# Designing an antibody against Ferp_1430

The target is the archaeal UPF0147 protein Ferp_1430. Its site combines helical surfaces with neighbouring loops and carries both positive and negative charges. The binder is an antibody Fv.

Target sequence: MNEALKNALDILNKIIHDDSVPRNVRRVASEIKEELSSGENIAVKAATAISTLEELSADPNLPMHVRTMIWNLTSQLERLAVE

Starting design: VH: QVQLQESGPGLVKPSETLSLTCTVSGGSISSRNYYWGWIRQPPGKGLEWIGSIHSSGPTDYNPSLKSRVTISVDTSKNQFSLKMNSMTAADTAVYYCAREHEKPLGPGGSQSYLDVDYWGQGTLVTVSS VL: QSALTQPPSVSGAPGQRVAISCTGSSANIGAGRYVHWYQQLPRTAPKLLIYGNNNRPSGVPDRFSGSQSGTSASLVITGLQPEDEADYFCQSDDAYSSAYVFGTGTKVTVL

The predicted pose of the binder on its target:
């Protein structure tokens, strides 16, 4: 398994199971995890996920700890999108 | 258009497990903007949220019930289900399945809220020896 | 986690205006969470009446209106009609969790 993919899935699982994360962010994380777990078109799916996460990150009301988790996730997804 | 129908036993013995299924017709349980919930109403009393699930997996439960409740989804059958363990007489109620419409809260949509836009007709579950 | 507080009952004559209060706390309505309202006719399932404080779904008459201020919300029925006799419930969610709660319910009686 690609190391960046493994790291992205780990961060996604952490987000999904963190009750302090807003409901819709947990839903988006779960959808991204499902897409990346298919094993197909990973680079395209990673690029799409980055776009969605950037929209969420633009919201000034996003809790700071969630913003940090999204930045870490985006870093891993950027590595997948170029591979 | 969308219809929700509860099914399951109307009588449960004390300490046993309630198992209910909700069949969704006229729409897909996998629609992105909807959560699927269970709500109950003891006879002559108010409404109590039990829990909600999204077809992608995330699930939330009423904290007072969380230890004995499991909600699951079966997308192939367009159904979602409730299991509630250790039933007592206090759990006698009409049980509703529900479609919950997720809407964004604030700019950017980093938070959301749920309203219940469709309700099943309800099924009475009596807990009795 | 506490239910939102509503008066147990209100009444009015046909054509009159009635208002139903929904009192929450800093954990829900007071934190900017939206309030929704449901109408439950006798022996039927509830039906969405107002969402997002003041929006009416298609098919709900404009004599129903909602508002929110501070830790409270209000449902107003103008031009009260016999078919408005029902139980009414508010709903809001907890700003600190993904849980939502209903109000205690208000029976509207048309005199």
């Amino acid at each position: 398994m690609n190391e960046a993919l493994k790291n992205a899935l780990d961060i996604l699982n952490k987000i999904i199971h963190d009750d302090s994360v807003p409901r819709n962010v947990r839903r988006v994380a779960s959808e991204i995890k499902e897409e990346l777990s298919s094993g197909e078109n990973i680079a395209v799916k990673a690029a799409t996920a980055i776009s969605t996460l950037e929209e969420l990150s633009a919201d000034p009301n996003l809790p700071m700890h969630v913003r940090t988790m999204i930045w870490n996730l985006t870093s891993q997804l950027e590595r997948l999108a170029v591979e | 258009q969308v219809q929700l129908q509860e099914s399951g036993p109307g009588l449960v013995k004390p300490s046993e497990t309630l198992s209910l299924t909700c069949t969704v017709s006229g729409g897909s349980i996998s629609s992105r903007n909807y959560y699927w919930g269970w709500i109950r109403q003891p006879p002559g009393k108010g409404l109590e949220w039990i829990g909600s699930i999204h077809s992608s997996g995330p699930t939330d439960y009423n904290p007072s019930l969380k230890s004995r409740v499991t909600i699951s989804v079966d997308t192939s059958k367009n159904q979602f289900s409730l299991k509630m363990n250790s039933m007592t007489a206090a759990d006698t109620a009409v049980y509703y399945c529900a479609r919950e419409h997720e809407k964004p809260l604030g700019p950017g949509g980093s938070q959301s809220y749920l309203d219940v836009d469709y309700w099943g007709q309800g099924t009475l579950v009596t807990v009795s020896s | 986690q506490s239910a939102l507080t509503q008066p147990p009952s209100v009444s009015g004559a046909p054509g009159q205006r009635v208002a139903i209060s929904c009192t929450g706390s800093s954990a829900n309505i007071g934190a900017g969470r939206y309030v929704h309202w449901y109408q439950q006719l006798p022996r039927t399932a509830p039906k969405l009446l107002i969402y997002g404080n003041n929006n009416r779904p298609s098919g709900v008459p404009d004599r129903f209106s909602g508002s929110q201020s501070g830790t409270s919300a209000s449902l107003v029925i103008t031009g009260l009609q016999p078919e408005d006799e029902a139980d009414y419930f508010c709903q809001s969610d907890d700003a600190y969790s993904s849980a939502y709660v209903f109000g205690t319910g208000t029976k509207v009686t048309v005199l």

The site includes a helix bearing R23, N24, R26, R27, S30, E31 and E34, along with loop residues such as D19, D59 and N61. Target residues have no prefix, while H: and L: mark the antibody's heavy and light chains, each numbered sequentially.

All structures and outcomes here are computed predictions, untested by experiment. Each step mutates the baseline, meaning the best design so far.

## 1. What does H:S112L do?

The mutation is predicted to be damaging. Serine in CDR-H3 rests against N24 and makes a backbone hydrogen bond with R23. Leucine leaves no reliable pose, perhaps because space here is tight.

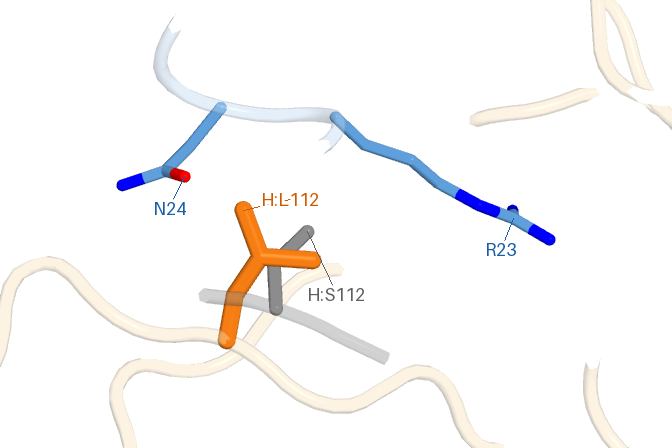
H:S112L is shown with the old side chain gray, the new one orange, and target residues R23 and N24 blue. Each close-up shows one of several predicted models, with close polar atoms joined by dashes; some don't hold up in repeat predictions, and the text doesn't count them.

## 2. How does H:L114P fare?

Proline is predicted to be damaging. The original leucine lies against R23, whereas the variant cannot be placed with confidence. Lost side-chain contact or a constrained backbone could be responsible.

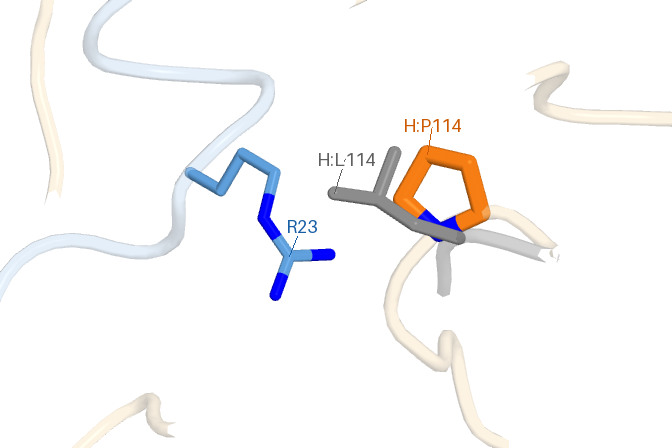
H:L114P appears beside R23, with the variant overlaid on the earlier pose.

## 3. What follows from H:G108M?

This change is predicted to be tolerated, and the baseline stays. Glycine grazes E55, L56 and D59, while methionine settles against A58 and D59. Closer contact alone brings no evident benefit.

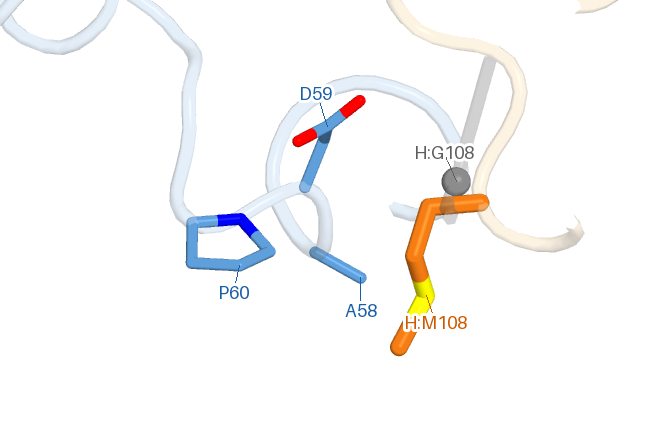
H:G108M is shown with A58, D59 and P60.

## 4. What is the effect of H:L105H?

Histidine is predicted to be tolerated but is not kept. Neither side chain touches the target consistently, which may explain the indifference, although H:Q111 loses contact with P22.

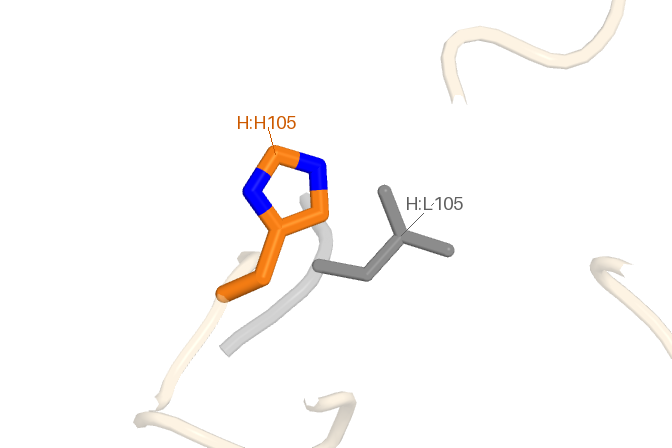
H:L105H is shown with no target residue near enough to draw.

## 5. What happens with H:S56T?

Predicted to be advantageous, this mutation enters the baseline. Serine in CDR-H2 makes a backbone hydrogen bond with S30. Threonine also bonds to S30 and fits against S30, E31 and E34, while H:H54 gains contact with E31 and H:E102 with R27. The extra methyl group probably improves the fit along the helix.

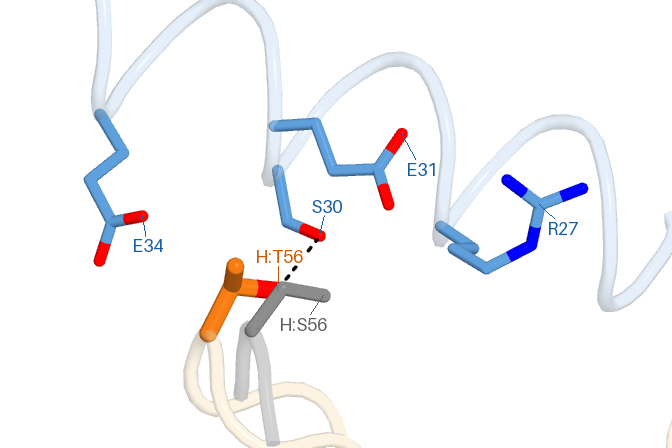
H:S56T appears with R27, S30, E31 and E34.

## 6. How does H:D60K compare?

It is predicted to be severely damaging. Aspartate in CDR-H2 forms a salt bridge with R26, and with lysine no dependable pose emerges. The charge reversal likely turns attraction into repulsion.

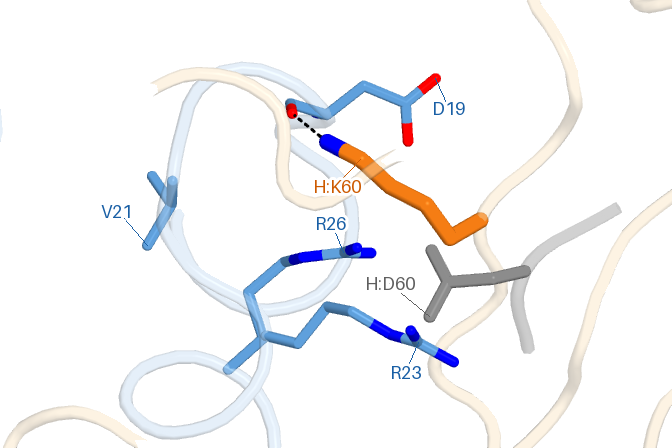
H:D60K is shown with D19, V21, R23 and R26.

## 7. What does H:L114I change?

Isoleucine is predicted to be damaging. It still touches R23, and L:Y96 gains contacts with N61 and P63. However, H:S112 loses its backbone hydrogen bond with R23, and H:E102 its packing against R27. Together with the proline result, this suggests that leucine's particular shape supports the loop.

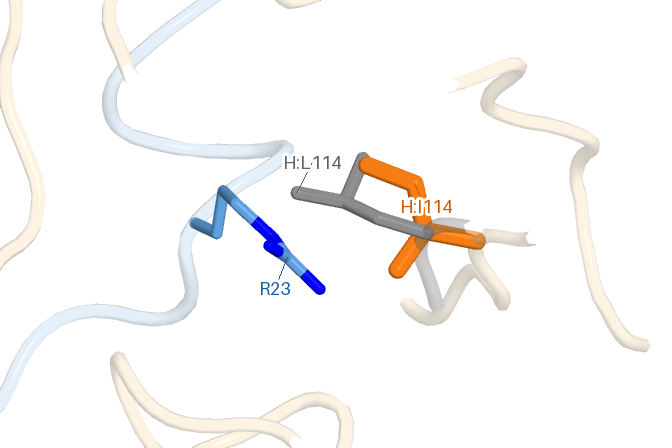
H:L114I appears next to R23.

## 8. What comes of H:R32I?

The swap is predicted to be tolerated, leaving the baseline unchanged. Arginine in CDR-H1 only brushes R27 and E31, and isoleucine makes no lasting contact. H:S112 gains a hydrogen bond to R23, but the mutated position seems peripheral.

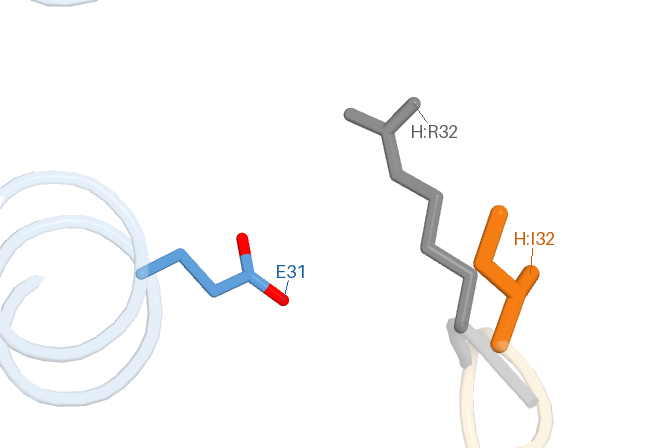
H:R32I is shown with E31.

## 9. How does the design respond to H:Y35V?

Valine is predicted to be highly damaging. Tyrosine in CDR-H1 lies against R23 and R27 and hydrogen-bonds to the R23 backbone. The variant has no trustworthy pose, plausibly because valine cannot replace the broad ring surface that suits arginines.

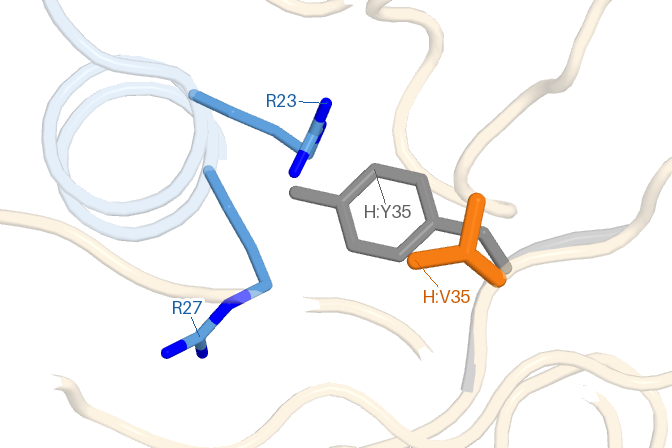
H:Y35V appears with R23 and R27.

## 10. What does H:S110Q do?

This mutation is predicted to be damaging. Serine in CDR-H3 makes backbone hydrogen bonds with N24 and D59 and nestles against D59 and L62. Glutamine merely skims D59 and N61, and H:G109 loses its backbone bond with N24. The longer side chain may displace the loop.

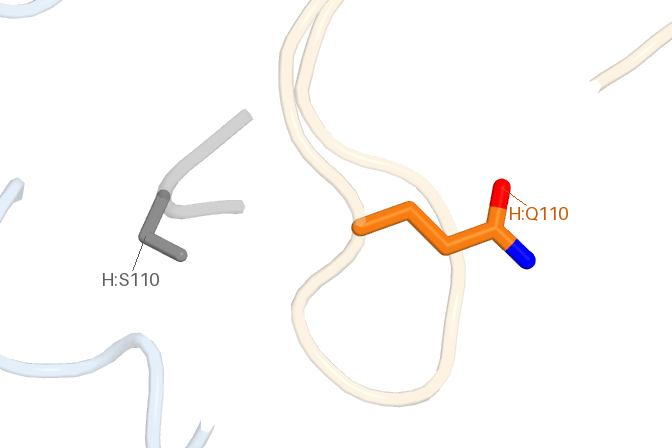
H:S110Q is shown with the old binder overlaid on the new pose and no target residue near enough to draw.

## 11. What is the effect of H:G106Y?

Tyrosine is predicted to be advantageous and is carried forward. Where glycine has no stable contact, it leans on D59 and hydrogen-bonds to D59 and N61. Its reach and polar tip appear to give CDR-H3 another hold on this target loop.

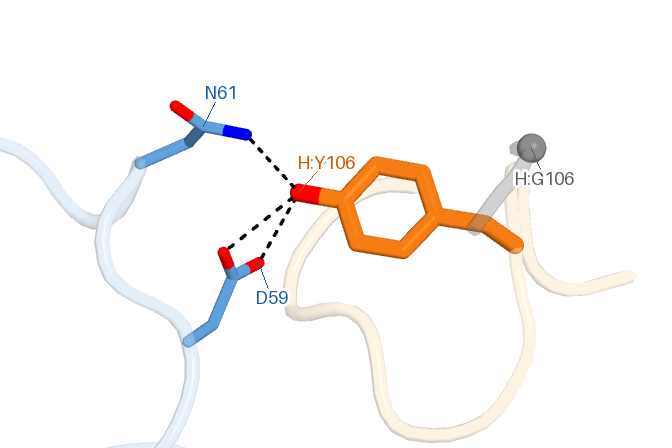
H:G106Y appears with D59 and N61.

## 12. How does H:G109R fare?

The change is predicted to be damaging. Both residues lightly touch N24, L56 and D59, with arginine also grazing P60. Meanwhile, H:Y106 loses its contacts with D59 and N61, suggesting that the added bulk disturbs a useful neighbour.

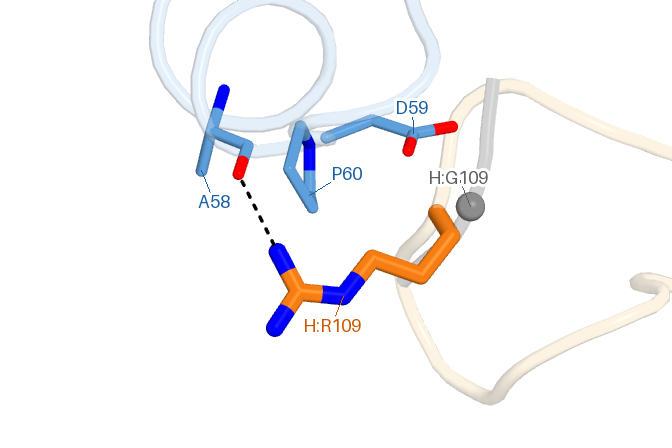
H:G109R is shown with A58, D59 and P60.

## 13. What happens with H:Y35K?

Lysine is predicted to be severely damaging. Tyrosine's contacts with R23 and R27 give way to an uncertain pose. A flexible, positive side chain is probably a poor substitute for a ring beside two arginines.

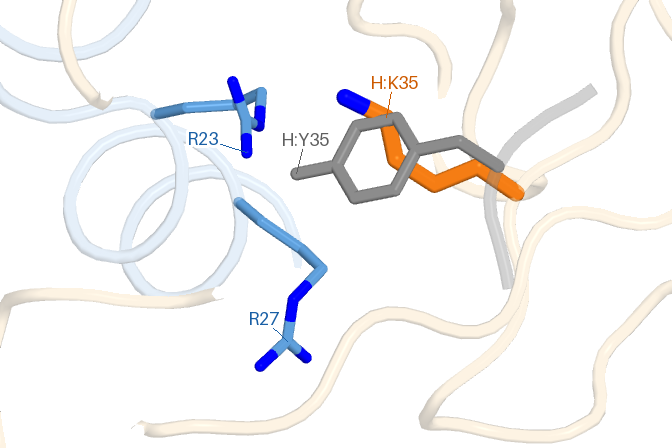
H:Y35K appears beside R23 and R27.

## 14. What happens with H:Y35W?

Tryptophan is predicted to be advantageous and joins the baseline. It still rests on R23 but gives up tyrosine's hydrogen bond and R27 contact, while H:R32 comes near the like-charged R27. These contacts do not explain the gain, though the three substitutions together suggest that a large aromatic ring matters here.

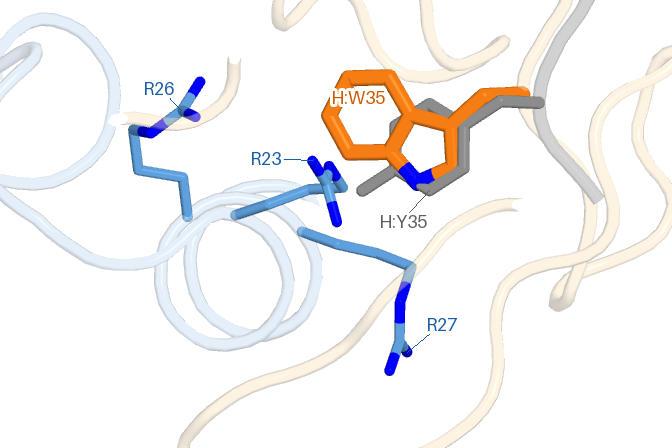
H:Y35W is shown with R23, R26 and R27.

## 15. What follows from H:H54Y?

This mutation is predicted to be advantageous and is kept. Histidine in CDR-H2 contacts R27; tyrosine retains that contact, extends to E31 and hydrogen-bonds to it. H:N33 also gains a hydrogen bond to R27, and H:R32 no longer sits near that charge. Longer reach and reduced repulsion may both contribute.

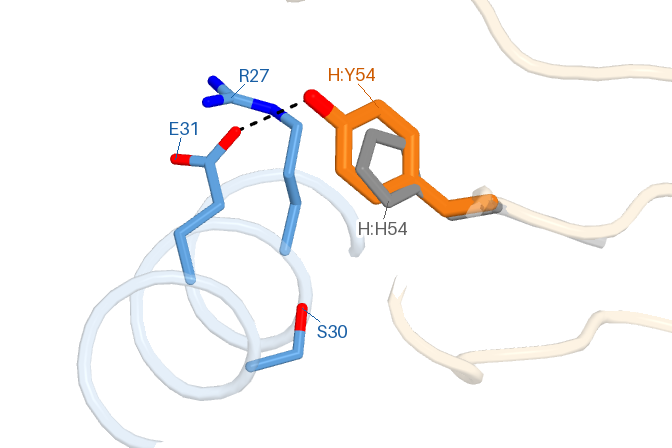
H:H54Y appears with R27, S30 and E31.

## 16. How does H:T56K compare?

Lysine is predicted to be tolerated, but threonine stays. Lysine still touches S30 and adds contact with E31 and a salt bridge to E34, while H:R32 and H:P58 gain contacts. Losing the S30 hydrogen bond and the packing of H:Y54 against E31 may offset these gains.

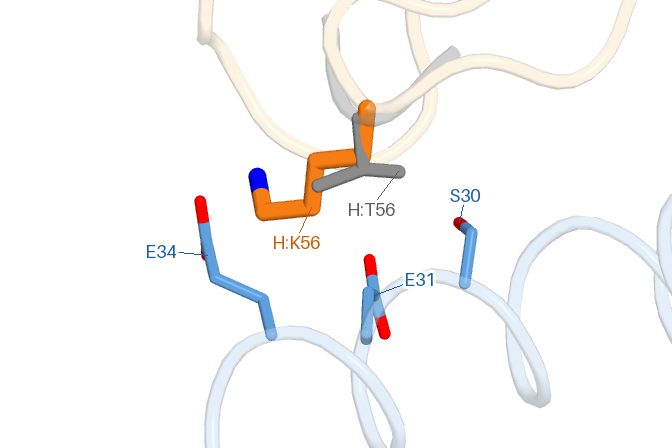
H:T56K is shown with S30, E31 and E34.

## 17. What does H:P58I change?

The substitution is predicted to be tolerated and is not adopted. Proline in CDR-H2 touches S30, whereas isoleucine spans R26, R27 and S30, and H:T56 reaches E31. H:T59 loses its backbone hydrogen bond with R26, possibly cancelling the benefit.

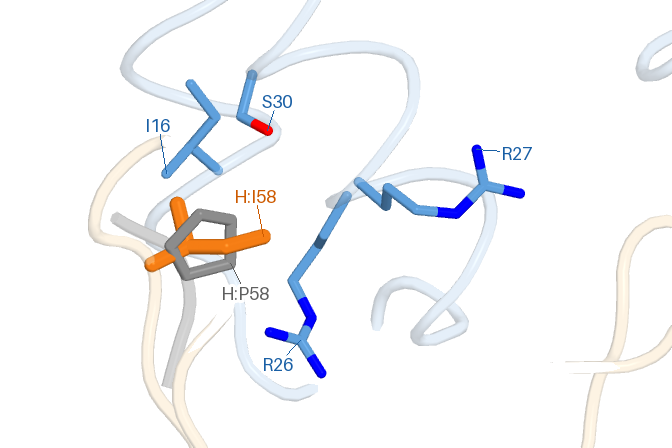
H:P58I appears with I16, R26, R27 and S30.

## The resulting design

The best design combines H:Y35W, H:H54Y, H:S56T and H:G106Y with an unchanged light chain. It is predicted to be far better than the start, and its interface is modelled with confidence.

Final design: VH: QVQLQESGPGLVKPSETLSLTCTVSGGSISSRNYWWGWIRQPPGKGLEWIGSIYSTGPTDYNPSLKSRVTISVDTSKNQFSLKMNSMTAADTAVYYCAREHEKPLYPGGSQSYLDVDYWGQGTLVTVSS VL: QSALTQPPSVSGAPGQRVAISCTGSSANIGAGRYVHWYQQLPRTAPKLLIYGNNNRPSGVPDRFSGSQSGTSASLVITGLQPEDEADYFCQSDDAYSSAYVFGTGTKVTVL

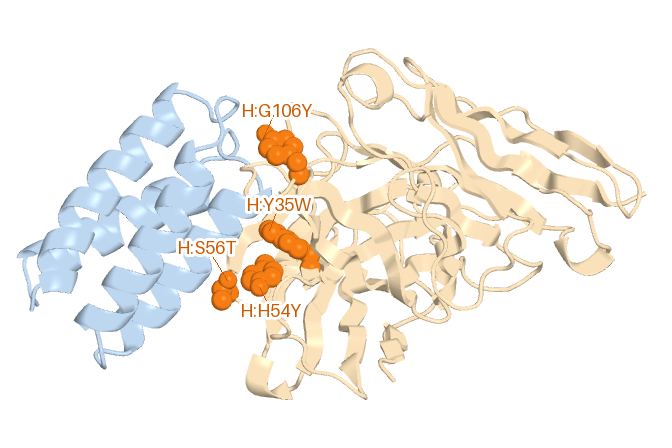
The whole final complex shows the target in pale blue, the binder in pale orange, and side chains that differ from the start as orange spheres.

## What this target wants from a binder

The predictions favor aromatic and acidic partners for the target's arginines. H:W35, H:L114 and L:S98 meet R23, H:D60 pairs with R26, and H:E102 and H:Y54 engage R27. Nearby, H:K66 supplies a positive charge for D19.

Around this core, they favor side chains that both pack and hydrogen-bond: H:Y54 at E31, H:T56 at S30, and H:Y106 at the loop bearing D59 and N61. Small residues appear to suit H:G109, H:S110 and H:S112, where CDR-H3 approaches N24 and D59.

The predictions argue against enlarging those small residues or reshaping H:L114, and most strongly against reversing the charge of H:D60 or removing the aromatic ring at H:W35. Extra contacts alone are not enough, especially when they cost an existing hydrogen bond elsewhere.